Mutating a minibinder against a surface-adhesin E family protein

The target is a surface-adhesin E family protein from Noviherbaspirillum humi.

Target sequence: MKKALLPNEKLLLIAVFATAPAWASWTQVATHDAADVYVDLATVESVGNSKQLWMLANFKERGQGGELSLRSHIEIDCSQHATRQLKGFGHDEAMGKGQMMFSVFKPGDWKEIEGTTGDAVMKVVCSS

Starting binder sequence: MTKEELEEIFKKKGREIDVKELTESEDDDGRFVTIRFTYKGEPFRVIINVKGLSEEERKKRIEERLEYMIDNPDQGAEVLS

Computed backbone of the complex, before any changes:
């Protein structure tokens, strides 16, 4: 009865298929003692002389803001080897899941990129 | 605690904030205080689980969390540093 008689459900199923791949696509680019680091490569864009992108850190220990993961919209100046966070969101589960424990919309100051994690992210983001 | 009380506390710390929202809700996972505020014109939102805390303890946790967020707005950049 239900399976055969609801034309509107058929249309909804078609729409669901069309929208299924809209999720963030996290690619792991580094592993570190404190965190595994991912980039959403589909979000990388050039803005002026910089790159902007979404990055995710999965922490091995819960942070002081209550978070186990951090999603960040970041900006990278490839020529100056510097980065800043444009906005950040802390979640109480890994991979940006669970409750959002905080959000920050204050763009940070530019900081020098250093270390193997920074090098790995720059290699992926700045190589083109 | 009221918005004005929280603003006065932070003014005494030399960190003037403008509290836009201070609300409290409860669900199966806890009792949550949501605070939306600006500091030096920039917006922040913090959610703090205060379940099981005394009045004094929840005040302290709120102060510590807001102070932490004000001092550490750049956590994504710290990951790359």
């Amino acid at each position: 009865m239900k399976k055969a008689l609801l034309p509107n459900e058929k249309l909804l199923l078609i729409a669901v298929f069309a929208t299924a791949p809209a999720w963030a696509s996290w690619t792991q680019v580094a592993t570190h003692d404190a965190a595994d680091v991912y980039v959403d490569l589909a979000t990388v864009e050039s803005v002026g002389n910089s790159k902007q992108l979404w990055m995710l850190a999965n922490f091995k220990e819960r942070g002081q803001g209550g978070e186990l993961s951090l999603r960040s919209h970041i900006e990278i100046d490839c020529s100056q080897h510097a980065t800043r966070q444009l906005k950040g969101f802390g979640h109480d589960e890994a991979m940006g899941k669970g409750q959002m424990m905080f959000s920050v919309f204050k763009p940070g100051d530019w900081k020098e990129i250093e270390g193997t994690t920074g090098d790995a992210v720059m290699k992926v983001v700045c190589s083109s | 605690m009221t918005k004005e009380e929280l603003e006065e506390i932070f003014k005494k710390k030399g960190r003037e904030i403008d509290v836009k929202e201070l609300t409290e809700s409860e669900d199966d996972d806890g009792r949550f205080v949501t605070i939306r505020f600006t500091y030096k014109g920039e917006p922040f939102r913090v959610i703090i689980n205060v379940k099981g805390l005394s009045e004094e303890e929840r005040k302290k946790r709120i102060e510590e969390r807001l102070e932490y967020m004000i001092d550490n707005p750049d956590q994504g950049a710290e990951v790359l540093s």

Every structure and every effect on binding described here is a computer prediction, not a measurement.

Round 1. What happens when the binder takes two mutations, F to Y at position 44 in its third strand and Q to L at position 75 in its third helix?

Result: The modelled interaction gets stronger, and this design replaces the start as the reference for comparison. Binder Y44 still touches target V104 but loses K106, and binder E78 slips away from target K111. Binder L75 rests against target F102, as the glutamine did. Leucine plausibly suits that aromatic neighbour better, but neither mutation can be credited alone.

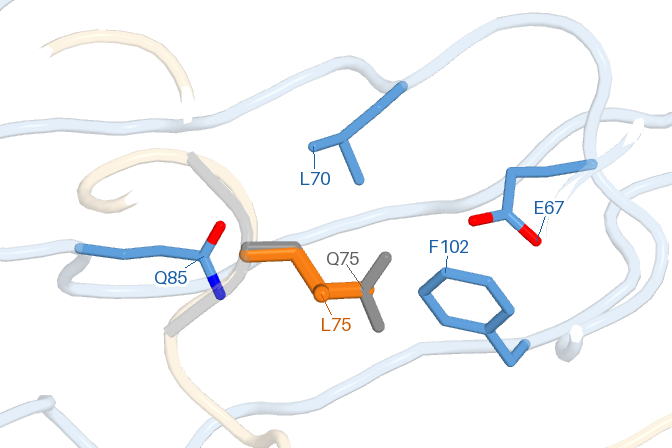
Q to L at position 75, with the old side chain gray, the new one orange, and target E67, L70, Q85 and F102 blue. Each close-up shows one of several predicted models, with close polar atoms joined by dashes; the text follows the consensus of the predictions, so the two can differ.

Round 2. What does Y to Q at position 68, in the binder's second helix, do?

Result: The design is predicted to bind worse, so the reference stays. The tyrosine lies against target loop residues Q64 and G65, whereas glutamine finds no lasting partner. A new contact between binder M69 and target V104 apparently fails to compensate.

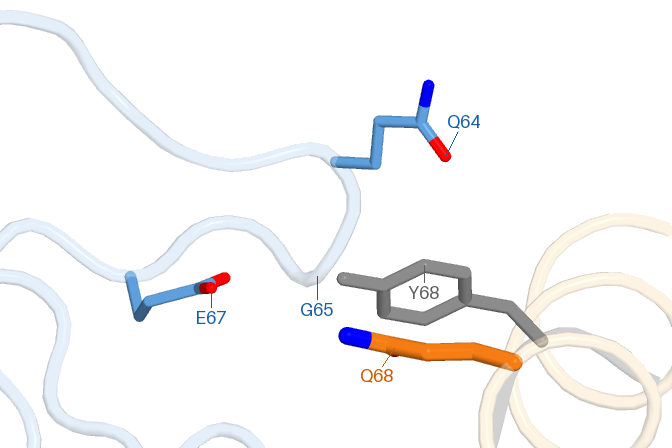
Y to Q at position 68, beside target Q64, G65 and E67.

Round 3. How does Y to S at position 68 fare?

Result: This too is expected to be a weaker binder, and it is dropped. Serine likewise loses target Q64 and G65, while binder M69 again reaches target V104. Polar side chains of different lengths behave alike, which suggests that the loop prefers a broad, flat partner.

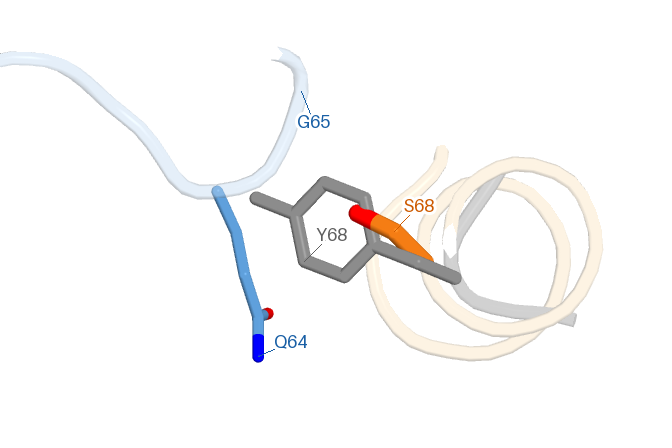
Y to S at position 68, beside target Q64 and G65.

Round 4. What follows from G to Q at position 76, in the binder's third helix?

Result: The mutation is predicted to destabilize the complex and is not kept. The glycine backbone hydrogen-bonds to target Q85. Glutamine touches target S72, I74 and Q85 but gives up that bond, and binder A77 and V79 lose target R84 and M55, respectively. The long side chain probably unseats the helix.

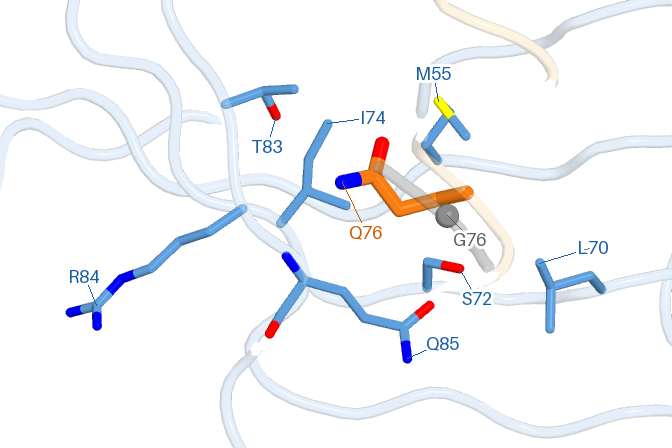
G to Q at position 76, among target residues including M55, S72, I74, R84 and Q85.

Round 5. What is the joint effect of R to H at position 65, in the second helix, and E to G at position 78, in the third?

Result: Predicted binding is about the same, and the reference stands. The arginine hydrogen-bonds to the backbone of target Q64 and G65, while histidine leans on target F102. Binder E78 only grazes target K111, so glycine has little to lose there.

The binder also shifts. Its R45 trades a backbone hydrogen bond with target S103 for one with F105, its F32 meets target M100, and its E42 forms a salt bridge with target K106. Meanwhile, binder Y44 loses target V104, and binder I47 loses its backbone bond to target M101. These gains and losses may cancel.

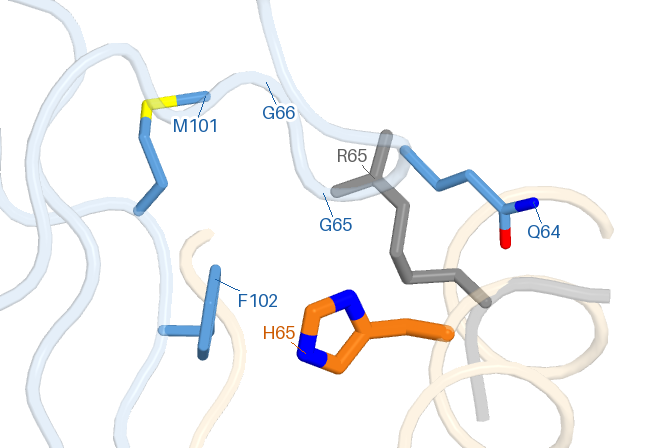
R to H at position 65, near target Q64, G65, G66, M101 and F102.

Round 6. Does the charge reversal E to K at position 42, in the third strand, matter?

Result: The modelled interaction hardly changes, so glutamate stays. Lysine keeps the contact with target K106 despite their like charges and adds target V104, while binder L75 reaches target L70. Charge at position 42 seems unimportant in this pose.

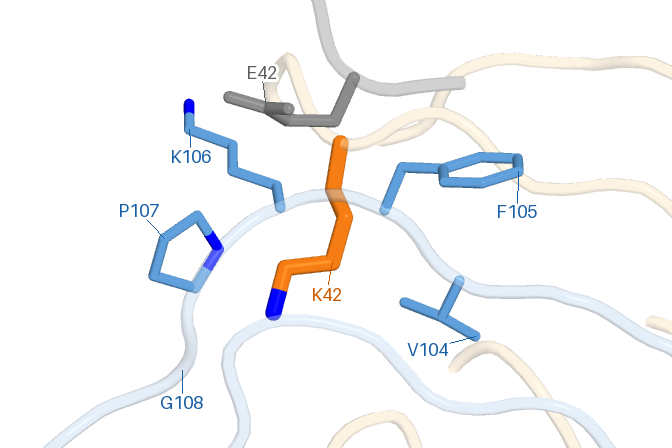
E to K at position 42, alongside target V104 through G108.

Round 7. How does the complex respond to P to T at position 73, in the loop before the binder's third helix?

Result: Its predicted stability is essentially unchanged, and proline is retained. Threonine preserves the hydrogen bond to target Q85 and the contact with K106, and also touches V104. The bond comes from the binder's backbone, which may explain why either side chain serves.

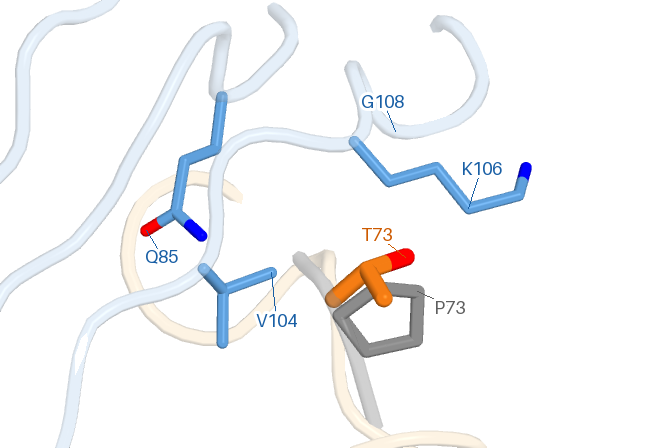
P to T at position 73, with target Q85, V104, K106 and G108.

Round 8. What comes of L to I at position 75?

Result: The design is expected to bind about as well as the reference, which keeps its leucine. Isoleucine maintains the contact with target F102 and adds L70. The two greasy side chains are the same size and appear interchangeable here.

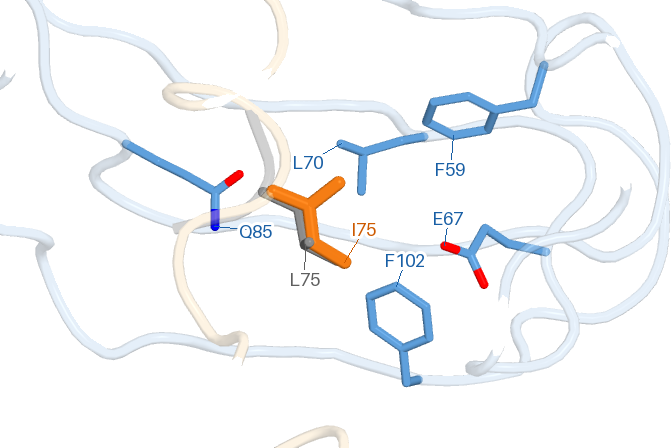
L to I at position 75, near target F59, E67, L70, Q85 and F102.

Round 9. What if G to Q at position 76 is paired with L to I at position 80, at the end of the third helix?

Result: The modelled interaction gets weaker, and both mutations are discarded. Binder L80 nestles among target M55, T83, G118 and V121, with a backbone hydrogen bond to E114. Isoleucine retains the packing against M55 and V121 only, and its backbone bond moves to G118.

As in round 4, binder Q76 loses the bond to target Q85, and binder A77 and V79 leave target R84 and M55. New contacts from binder R65 to target Q64 and from binder V79 to target H32 bring no rescue. The glutamine is unfavorable by itself, so the isoleucine's own effect remains unknown.

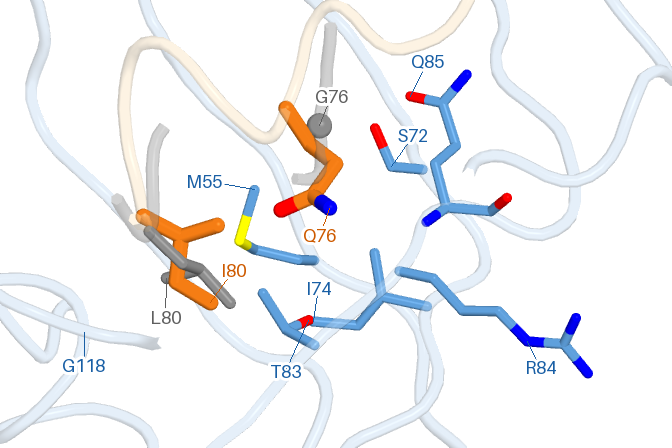
L to I at position 80 and G to Q at position 76, among target residues including M55, I74, T83, Q85 and G118.

Round 10. What do L to E at position 75 and L to F at position 80 do together?

Result: The design is predicted to bind far worse, leaving the reference in place. No reliable arrangement of the complex emerges, so new contacts cannot be read. Glutamate would put a charge beside target F102, and phenylalanine might crowd the hollow around target M55 and V121. Either or both could be responsible.

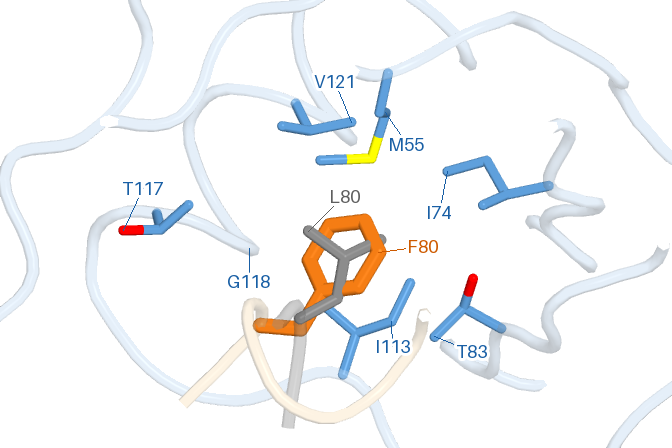
L to F at position 80, with target residues including M55, T83, G118 and V121.

Round 11. How does E to K at position 42 combine with S to M at position 81, the binder's C-terminal residue?

Result: The pair is predicted to destabilize the complex greatly and is rejected. In the reference, binder E42 touches target K106, and binder S81 merely brushes target K111, E112 and E114. The mutant cannot be placed with confidence, so contacts offer no explanation. Lysine alone is tolerated in round 6, which points to the methionine or to the combination.

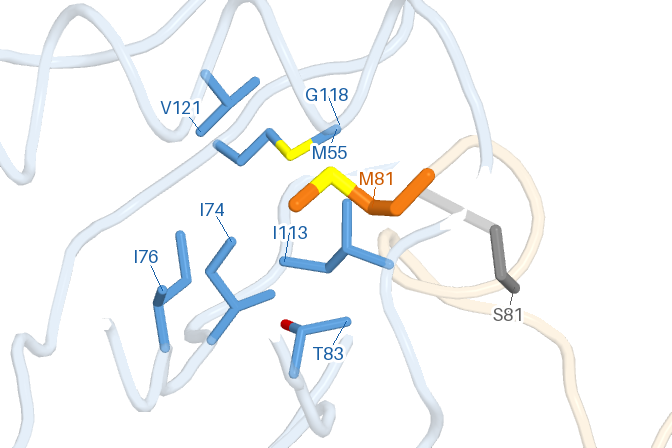
S to M at position 81, with target residues including M55, I74, I76, I113 and V121.

Round 12. What about V to E at position 46, in the third strand, with M to F at position 69, in the second helix?

Result: A weaker binder is expected, and neither mutation is kept. Position 46 makes only glancing contact with target M101 and F102, before and after. Binder F69 keeps target F102 and reaches G65, which binder Y68 loses. The new ring may displace its neighbour, or glutamate may suit the strand less well than valine; this round cannot tell which.

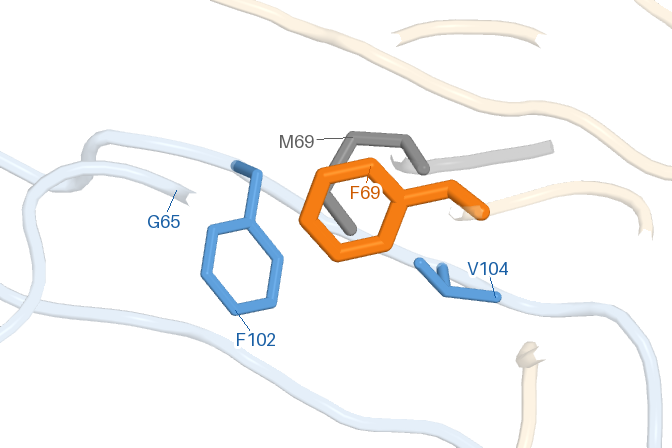
M to F at position 69, beside target G65, F102 and V104.

Round 13. What is the effect of Y to F at position 68?

Result: Modelled binding holds roughly steady, and tyrosine remains. Phenylalanine covers target Q64 and G65 just as tyrosine does. Together with rounds 2 and 3, this suggests that the ring matters and the hydroxyl is dispensable in this reference.

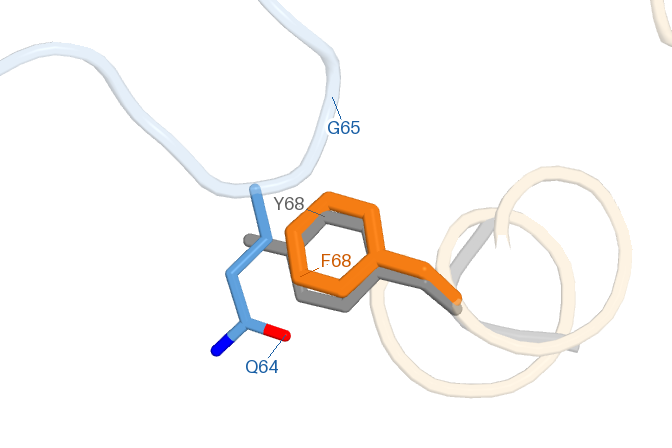
Y to F at position 68, next to target Q64 and G65.

Round 14. How does Y to H at position 44 compare with the reference?

Result: It is predicted to bind worse and is set aside. Both rings touch target V104, so the contacts do not explain the difference. The smaller, more polar histidine may simply be a poorer partner for valine.

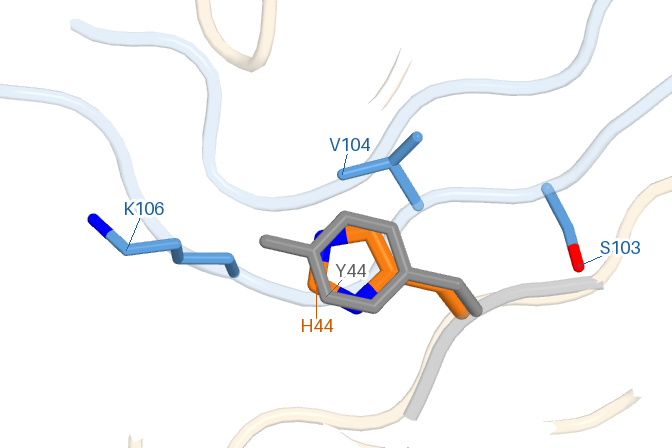
Y to H at position 44, near target S103, V104 and K106.

Round 15. What happens with A to E at position 77, in the third helix?

Result: The modelled interaction weakens, so alanine stays. Alanine sits against target R84. Glutamate keeps that contact, adds target T83, Q85 and K111, and hydrogen-bonds to the Q85 backbone. More contacts need not help: stripping water from a carboxylate may cost more than they return, even near positive residues.

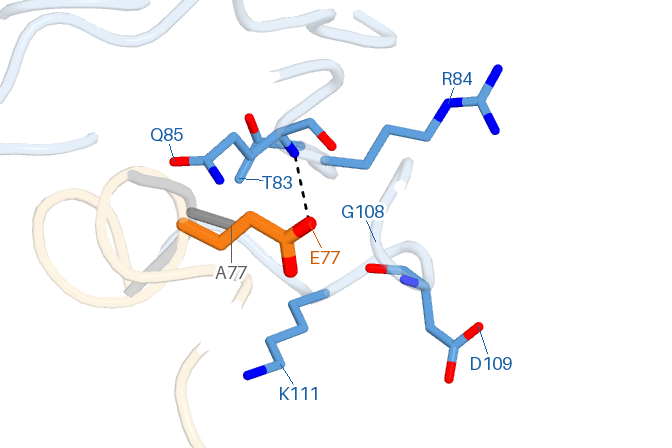
A to E at position 77, among target residues including T83, R84, Q85 and K111.

Round 16. What does M to L at position 69 do?

Result: The design is predicted to bind far better and becomes the reference. Methionine touches target F102, while leucine spans both F102 and V104. Its branched, less flexible side chain plausibly fits this hydrophobic patch more snugly.

The strand pairing also changes. Binder R45 moves its backbone bond from target S103 to F105, binder I47 gives up its bond to target M101, and binder Y44 leaves target V104. Binder F32 gains target M100, and binder E42 forms a salt bridge with target K106. The same rearrangement brings no net gain in round 5, so it may not explain the improvement by itself.

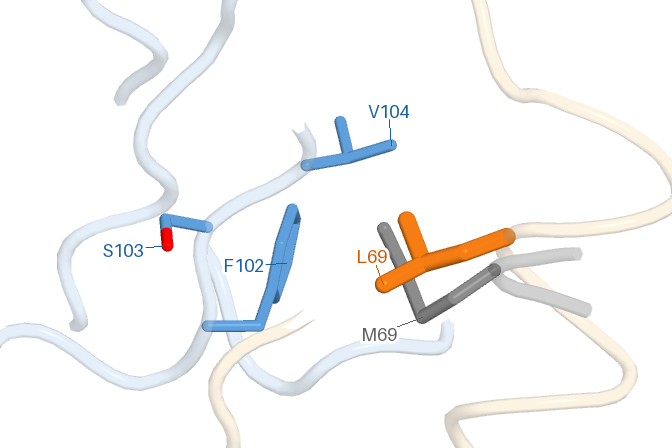
M to L at position 69, beside target F102, S103 and V104.

Round 17. How does G to A at position 76 affect the new reference?

Result: Predicted binding stays about level, and glycine is kept. Unlike glutamine, alanine preserves the backbone bond to target Q85, while also touching Q85 and M55. Binder L75 gains target L70 and F102, and binder D74 exchanges target K111 for Q85. Binder A77 and V79 again lose target R84 and M55, so glutamine's penalty may owe more to its bulk and the broken bond than to those losses.

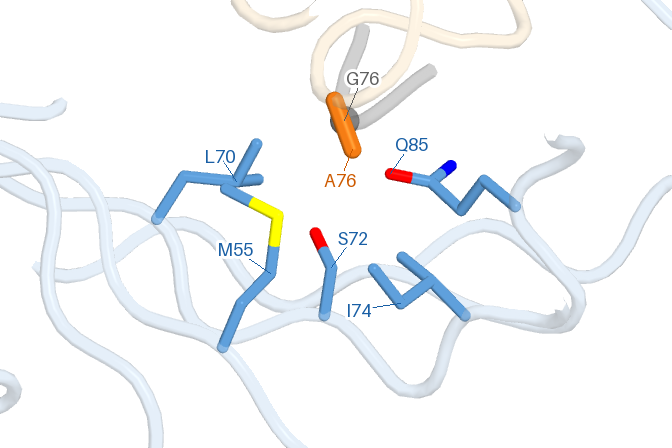
G to A at position 76, among target M55, L70, S72, I74 and Q85.

The best design overall is that of round 16, carrying F to Y at position 44, M to L at position 69 and Q to L at position 75. It is expected to be a far stronger binder than the start, and its interface is modelled with confidence.

Final binder sequence: MTKEELEEIFKKKGREIDVKELTESEDDDGRFVTIRFTYKGEPYRVIINVKGLSEEERKKRIEERLEYLIDNPDLGAEVLS

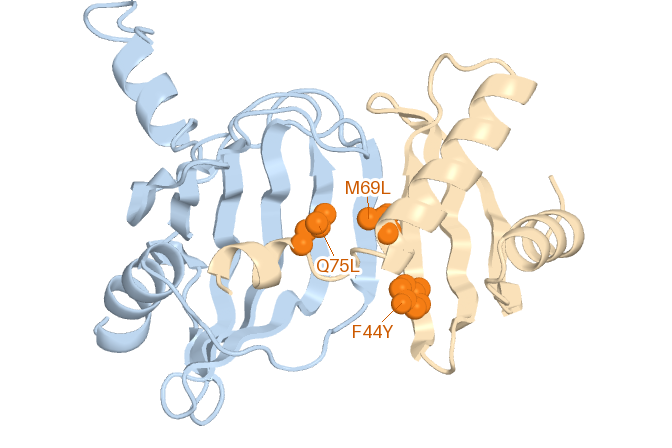
The whole final complex, with the target pale blue, the binder pale orange and the side chains that differ from the start as orange spheres.

For this target, the predictions favor a binder strand that pairs backbone to backbone with the target, joining binder R45, I47 and N49 to target F105, S103 and M101. Beside it, they favor hydrophobic cover for target F102 and V104, above all leucine at binder position 69. Position 68 does best with an aromatic ring against target Q64 and G65, and position 44 with tyrosine rather than histidine. Leucine and isoleucine both serve at position 75 when compared, although L75 has no steady target contact in the final design.

In the binder's third helix, the predictions favor glycine or alanine at position 76 to preserve the bond to target Q85, alanine at 77 against target R84, and keeping leucine at 80 against target M55, T83 and V121, though that position is never varied alone. They argue against glutamine or serine at 68, glutamine at 76 and glutamate at 77. The binder combinations to avoid are E46 with F69 and, most of all, E75 with F80 and K42 with M81.